# Interface variants of a minibinder against an Alicyclobacillus universal stress protein

The starting design was a 69-residue minibinder that sat with its second strand along a strand of the target, a universal stress protein from Alicyclobacillus, and its first helix against the adjoining surface. All structures and binding effects described here were predicted by computation, and none was measured.

Target sequence: MKWGVAMYNRILVPIEDLDTVDTVMPAVQSISGKQTGCRVTLLHVVKPVYNLGVGPGYVVDVGDVEERLDEEGQQILEAARHKFLASGLDAKIVLTSGEPAHEICRYADDDDTDLIIVGCKDKGLLEKLLIGSVSQKVTQDAPSNVLVVK

Starting binder sequence: GKIIEAKIPNLPKEYKNLLSMKDVLEYADKEDYWVVIGPAPKDDPDIKRTRYQFFDKDGNILFELIIEN

Backbone model:
Amino acid sequence: MKWGVAMYNRILVPIEDLDTVDTVMPAVQSISGKQTGCRVTLLHVVKPVYNLGVGPGYVVDVGDVEERLDEEGQQILEAARHKFLASGLDAKIVLTSGEPAHEICRYADDDDTDLIIVGCKDKGLLEKLLIGSVSQKVTQDAPSNVLVVK
Amino acid sequence: GKIIEAKIPNLPKEYKNLLSMKDVLEYADKEDYWVVIGPAPKDDPDIKRTRYQFFDKDGNILFELIIEN
Repeated sequence: MKWGVAMYNRILVPIEDLDTVDTVMPAVQSISGKQTGCRVTLLHVVKPVYNLGVGPGYVVDVGDVEERLDEEGQQILEAARHKFLASGLDAKIVLTSGEPAHEICRYADDDDTDLIIVGCKDKGLLEKLLIGSVSQKVTQDAPSNVLVVK
Repeated sequence: GKIIEAKIPNLPKEYKNLLSMKDVLEYADKEDYWVVIGPAPKDDPDIKRTRYQFFDKDGNILFELIIEN
């Protein structure tokens, strides 16, 4: 019998890219597999393009860039969902737009998230665990518990 | 920050050195522990208290710290 393991029913997993999936998958599987009825949501946040800077002589078609970024975000989420499904977990996917840390925390609040699982990666020659700016802001601001995974 | 609460049963000797989120994450990485981070009750809305719960790989609770900044 395992003692002290928290029961989490609504887990939010922000996905920046497919490397994120590989980083968080063991923790998500372990925690979600401890009980039936645990719901896992994969979230990707697309930054809005209306803040694009333009250089001299350039005009950027915002509509085309937004469409491409949305398509890329959806592709990341579909690939992530497929990876989780191959491991036995049928995760929900959600694509949103906004500032990543803010949108993660807003969604967690709106969806009554019990736990947010965020990744942490080594940063080159430092050989120390470095938390990214988005993950750090989520850990600081989240309305729920946050698990940081390496 | 400063530790205002520490819970056993498995409180490590190094716990007094865990004064920041960076310290906590580096320690957890070194020991291969999971760390769940959350808010902790406070009397003053202008201070921040953070709860750190440490788990082994099997999901067993090891110890908990509340750190005030």

On the binder's strand 2, I37 shared a backbone hydrogen bond with target V146 and rested against T139. Binder V36 met target N145 and L147, while binder W34 lay against target A27, S30 and L147. From helix 1, L25 contacted target I131 and V148, and D29 contacted target L129 and formed a salt bridge with K150. Binder K48 and D58 added hydrogen bonds to target Q140 and K2, respectively. Each candidate was compared with its parent, the best design up to that point.

## 1. I37S

Serine replaced binder I37, the strand 2 residue that contacted target T139 and paired with V146. The candidate scored below the parent and had no reliable placement on the target. Serine probably offered too little nonpolar surface to support the strand pairing.

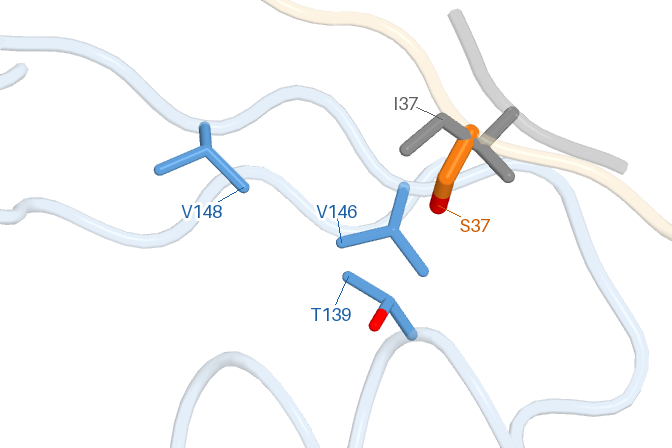
I37S with target T139, V146 and V148; in close-ups the old side chain is gray, the new one orange and target residues blue. Throughout, dashed lines are the polar contacts of just the one model drawn; the discussion ignores those that don't recur across predictions.

## 2. M21N

Binder M21, in helix 1, only grazed target Q136 and T139. Changing it to asparagine had an essentially neutral predicted effect, and the parent was kept. N21 hydrogen-bonded to target T139, while binder D58 lost its bond to target K2. The new polar contact may have done little more than replace bonds to water.

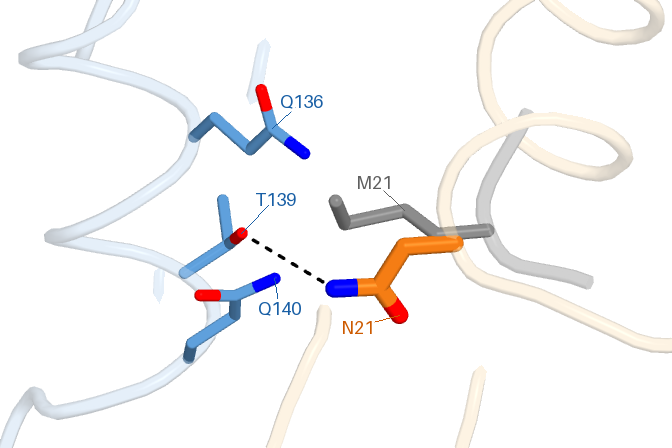
M21N with target Q136, T139 and Q140.

## 3. V35W

Tryptophan was substituted for binder V35, a strand 2 residue in light contact with target V146, L147 and V148. The predicted effect was negative. No dependable bound arrangement emerged, possibly because the indole ring was too bulky to sit beside the paired strands.

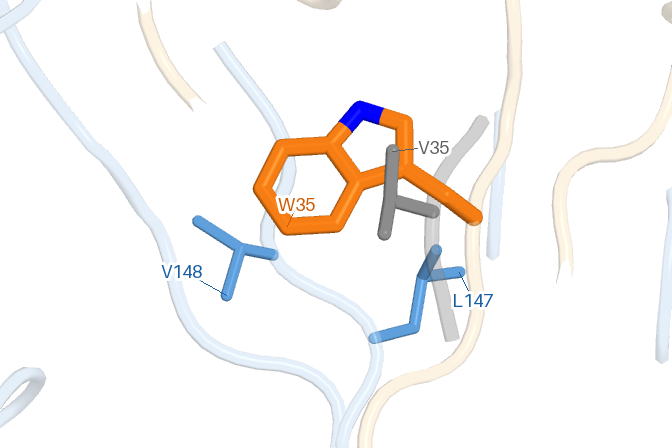
V35W laid onto the parent's pose, with target L147 and V148.

## 4. E26Y

Binder E26, in helix 1, had no consistent contact with the target. With tyrosine there, the candidate scored level with the parent and was not retained. Y26 likewise found no partner, which probably explains the tolerance, although the bond from binder D58 to target K2 disappeared.

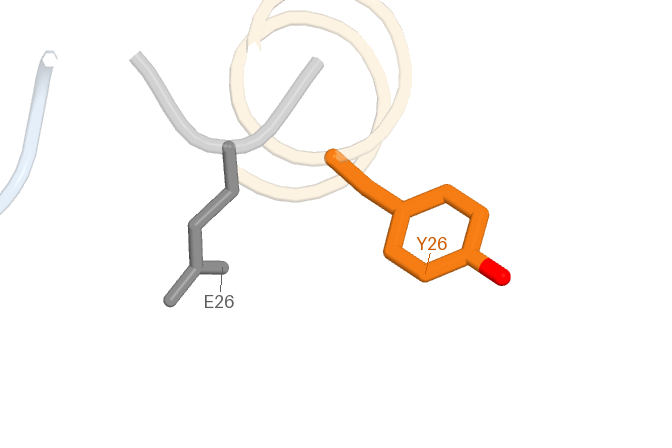
E26Y, with the parent laid onto the new pose and no target residue close enough to draw.

## 5. V35K

This mutation put lysine in place of binder V35, at the edge of target V146, L147 and V148. It scored below the parent, and the complex could not be modelled with confidence. A long, charged side chain was presumably a poor match for this nonpolar stretch of target strand.

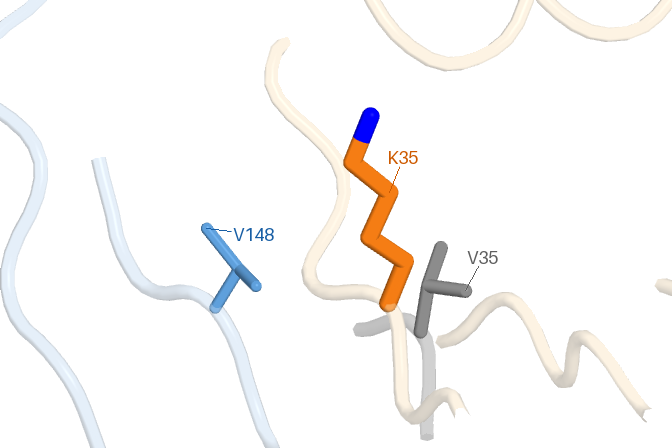
V35K with target V148.

## 6. D58F

Binder loop residue D58, whose backbone hydrogen-bonded to target K2, became phenylalanine. The predicted effect was negligible, leaving the parent in place. In a shifted pose, F58 brushed target S30 and K34, binder I61 met target W3, and binder I37 lost contact with target T139. These gains and losses may have cancelled.

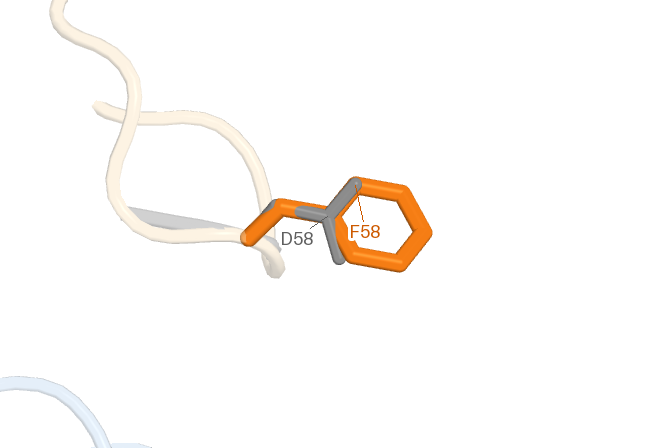
D58F, with the parent laid onto the new pose and no target residue within drawing range.

## 7. N60M

Methionine replaced binder N60, a loop residue that just reached target K2. The candidate scored about the same as the parent and was set aside. The binder shifted, bringing M60 against target G4 and V5, V36 against target L115, and F55 against target A6. The backbone bond of binder D58 moved from target K2 to K34. Why the added contacts brought no benefit was unclear.

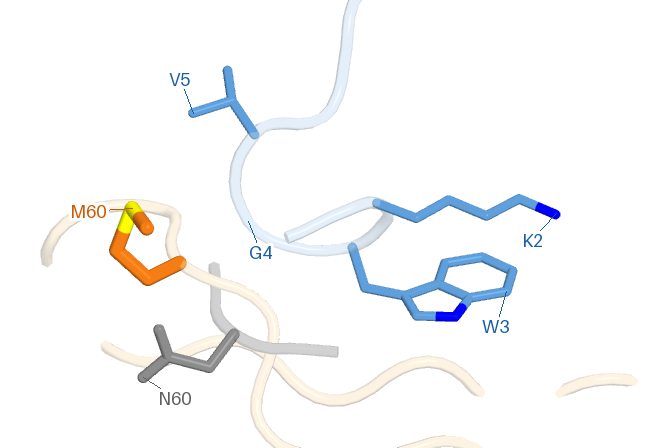
N60M with target K2, W3, G4 and V5.

## 8. I8G

Binder I8, a loop residue with no lasting target contact, was reduced to glycine. This candidate scored far above the parent and was carried forward. G8 itself only skimmed target W3, but the pose shifted and its neighbors K7 and P9 settled against that tryptophan. Binder V36 also gained target L115, while binder D58 lost its bond to target K2. Removing the side chain, or freeing the backbone, probably let the loop fit around W3.

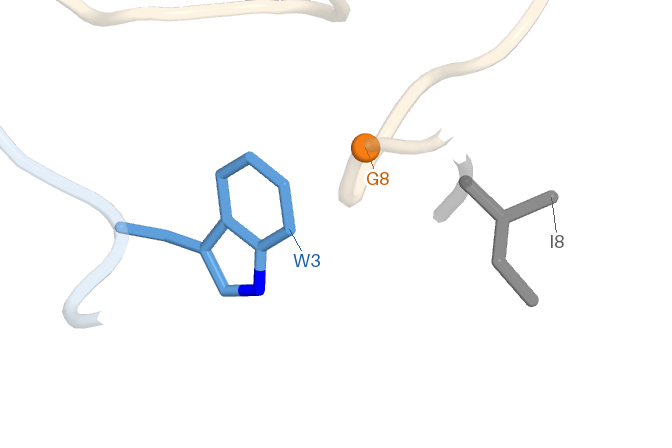
I8G with target W3.

## 9. E26I

In the parent now carrying I8G, isoleucine replaced binder E26, which still lacked a regular target partner. The predicted effect was negative. I26 made no persistent contact either, but the pose moved and binder V36 separated from target L115. Contacts at position 26 did not explain the result, so the effect may have been indirect.

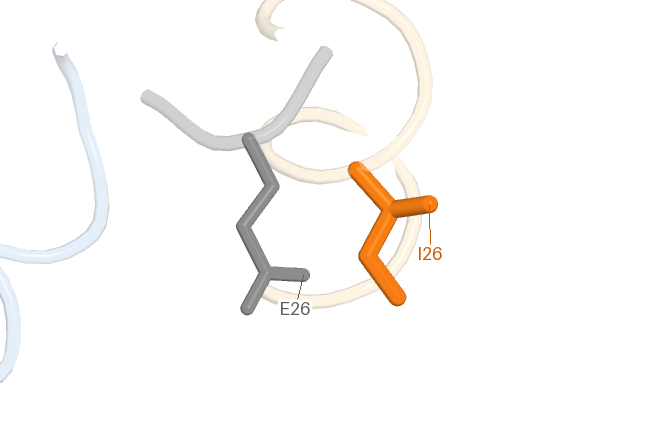
E26I, with the parent laid onto the new pose and no target residue near enough to show.

## 10. I37V

Valine shortened binder I37, the partner of target T139 and V146, by one carbon. The candidate scored below the parent. V37 kept both the T139 contact and the backbone bond to V146, so no lost interaction accounted for the drop. Isoleucine may simply have filled the space more completely.

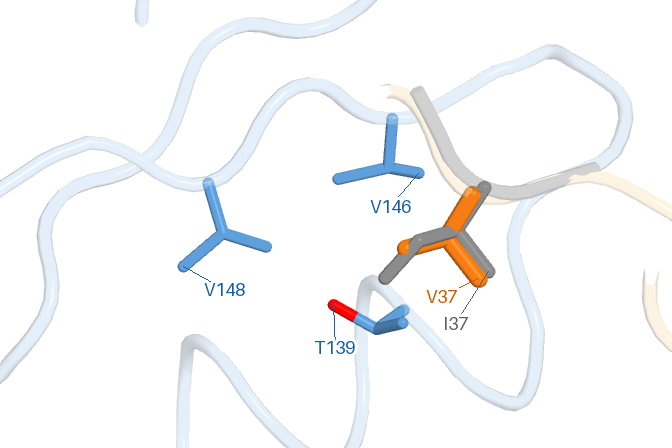
I37V with target T139, V146 and V148.

## 11. V35L

Binder V35, loosely adjoining target V146, L147 and V148, was changed to leucine. The candidate scored on a par with the parent, which was retained. In a shifted pose, L35 formed a backbone hydrogen bond with target V148. Binder W34 gained target W3 and V149, and binder F55 also reached W3. However, binder K7 and P9 left W3, and binder L25 left target I131. A moderate aliphatic residue apparently fitted where tryptophan and lysine had not, but only traded contacts.

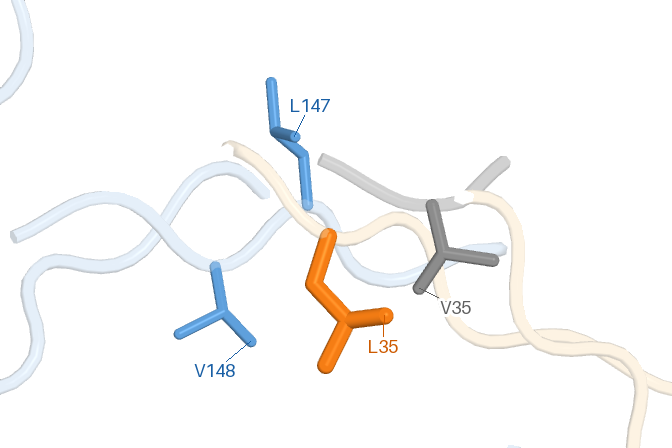
V35L with target L147 and V148.

## 12. L25K

Lysine replaced binder L25, through which helix 1 leaned on target I131 and V148. The predicted effect was strongly negative. The pose changed and K25 lay against target E127 instead, while binder M21 and D29 lost their packing against target T139 and K150, respectively. Lysine seemingly gave up a nonpolar contact without gaining one that held the helix in position.

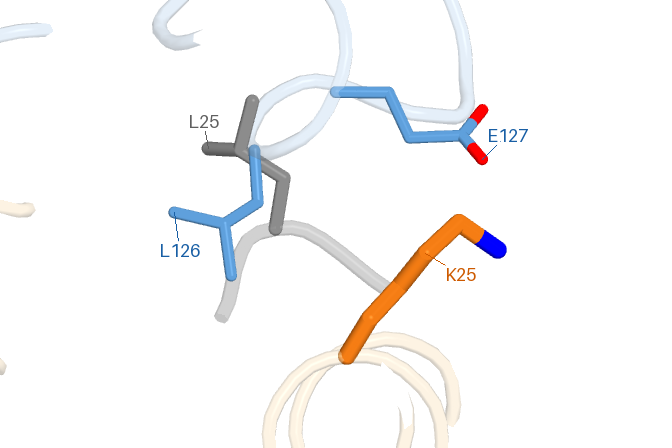
L25K with target L126 and E127, the parent laid onto the new pose.

## 13. I37T

Threonine, branched like isoleucine but smaller and polar, took the place of binder I37 beside target T139 and V146. The candidate scored below the parent. T37 kept the strand pairing and added a hydrogen bond to the V146 backbone, but no longer rested on T139, and binder W34 lost target P26. The extra bond apparently could not substitute for nonpolar bulk.

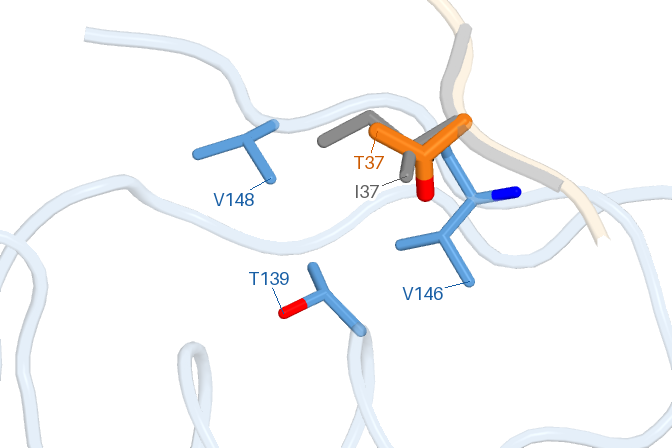
I37T with target T139, V146 and V148.

## 14. M21F

Binder M21, which lay against target T139 in this parent, became phenylalanine. There was no appreciable predicted effect, and the mutation was not adopted. F21 spanned target I131, Q136 and T139, and binder F55 gained target W3. Meanwhile, binder K7 and P9 lost W3 and binder V36 lost target L115, which may have offset the ring's wider reach.

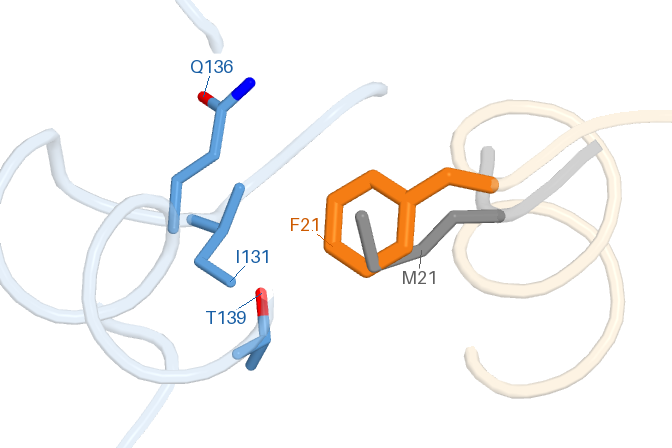
M21F with target I131, Q136 and T139.

## 15. L25S+I37M+N60V+I61A

Four binder residues changed together. L25 had contacted target I131 and V148, and I37 target T139 and V146. In the loop, N60 had grazed target G4 and V5, while I61 had lain against target W3 and G4, sharing a backbone bond with G4. The combination scored far below the parent and gave no trustworthy pose. Truncating L25 and I61 plausibly removed support from two regions at once, although no single mutation could be blamed.

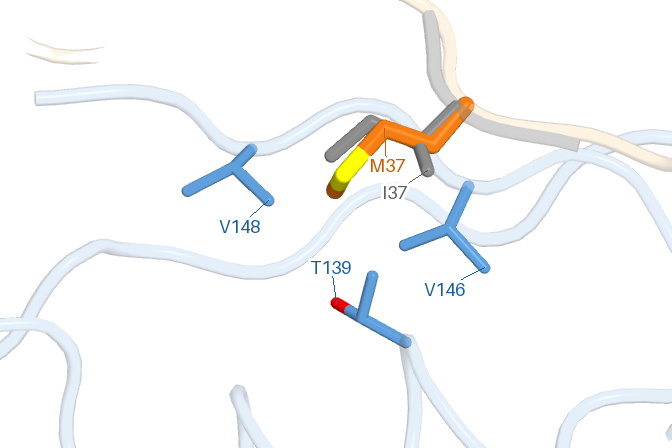
I37M laid onto the parent's pose, with target T139, V146 and V148.

## 16. E26D+P39T+F55L+K57R

Among the binder residues changed here, E26 had no stable target contact, P39 lightly touched target N145, F55 in strand 3 rested on target A6, and K57 just reached target S30. The predicted effect was positive, and all four mutations passed into the new parent.

D26 brushed target L129, T39 had no regular partner, L55 kept target A6, and the R57 backbone hydrogen-bonded to target S30. Binder G59 gained a backbone bond with target A6, while binder V36 lost target L115. Better seating of the loop after strand 3 may have contributed, but the individual effects were not separated.

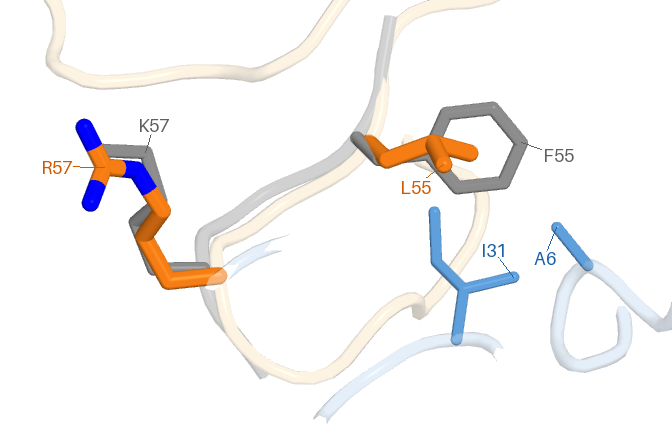
F55L+K57R with target A6 and I31.

## 17. L25R

Arginine replaced binder L25, which in the new parent made only glancing contact with target L129. The candidate scored above the parent and succeeded it. R25 hydrogen-bonded to target T139, and binder Q53 gained a hydrogen bond to target Y8. Leucine probably had little packing left to lose, and arginine's long, polar side chain reached a partner that lysine had not. Because L25K was made in a different parent, the contrast could reflect context as well as chemistry.

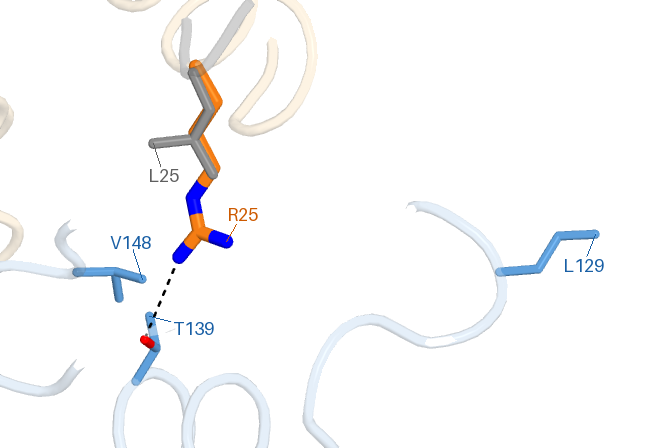
L25R with target L129, T139 and V148.

## 18. G8K

Binder G8, in slight contact with target W3, was changed to lysine. The predicted effect was negative. K8 still only skimmed W3. Binder R51 gained hydrogen bonds to target Y8 and N145, and binder N60 gained one to target K34, but binder G59 lost its backbone bond with target A6 and binder I61 came off W3. Since isoleucine had also scored below glycine, this loop probably benefited from minimal bulk or a flexible backbone.

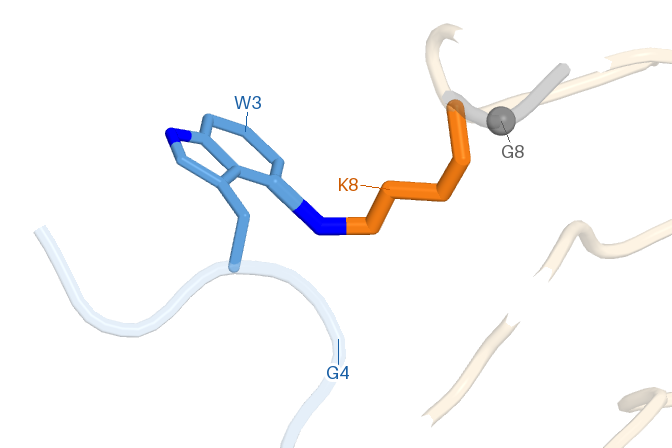
G8K with target W3 and G4.

## 19. R25K+L55Y+R57A+E64K

This candidate altered four binder residues at the interface. R25 had hydrogen-bonded to target T139, L55 had contacted target A6 and I31, the R57 backbone had bonded to target S30, and E64 in strand 4 had lain against target W3. It scored far below the parent, with no reliably predicted complex. Lysine may have failed to reproduce arginine's bond, and tyrosine may have crowded the leucine site, but neither cause was isolated.

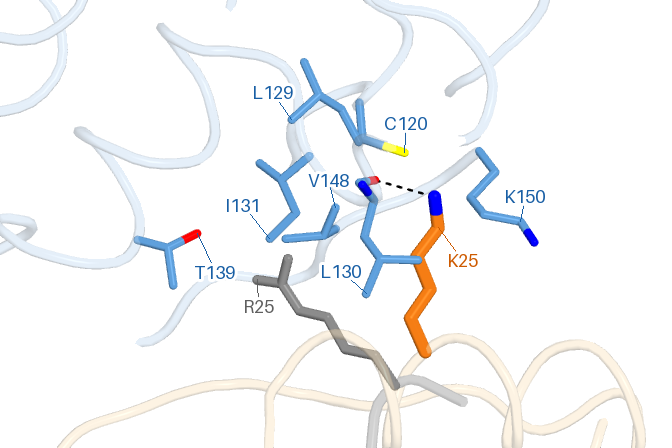
R25K with target C120, L129, L130, I131, T139, V148 and K150.

## Final design and target preferences

The best design was candidate 17, carrying I8G+L25R+E26D+P39T+F55L+K57R. It scored far above the starting design, and its interface was predicted with confidence.

Final binder sequence: GKIIEAKGPNLPKEYKNLLSMKDVRDYADKEDYWVVIGTAPKDDPDIKRTRYQFLDRDGNILFELIIEN

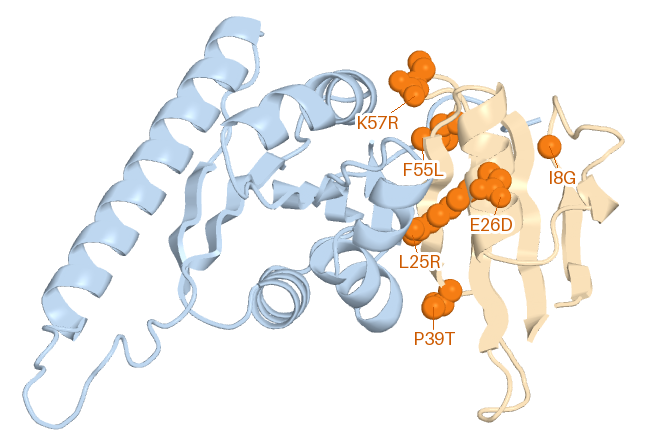
The whole final complex, with the target pale blue, the binder pale orange and side chains that differ from the start as orange spheres.

The predictions favored a binder strand paired with target V146 and supported by nonpolar side chains. Isoleucine was preferred at position 37, against target T139, over serine, threonine and even valine. Binder W34 covered target P26, A27, S30 and L147, and binder V36 met target Y8, L115 and N145, though neither was varied. Position 35 accepted valine or leucine, whereas tryptophan and lysine were disfavored.

They also favored close engagement of the target's N-terminal segment. Glycine at binder position 8 accompanied the contacts of K7 and P9 with target W3, which binder I61 and E64 also touched. Binder G59 and I61 bonded to the backbone of target A6 and G4, respectively, and the aliphatic L55 lay against target A6 and I31.

In helix 1, the preferred design combined a hydrogen bond from R25 to target T139 with a salt bridge from D29 to target K150, while position 21 had tolerated both polar and aromatic replacements. The predictions argued against lysine at binder position 25, isoleucine at 26, large side chains at 8, smaller ones at 37, and replacing several established contact residues at once.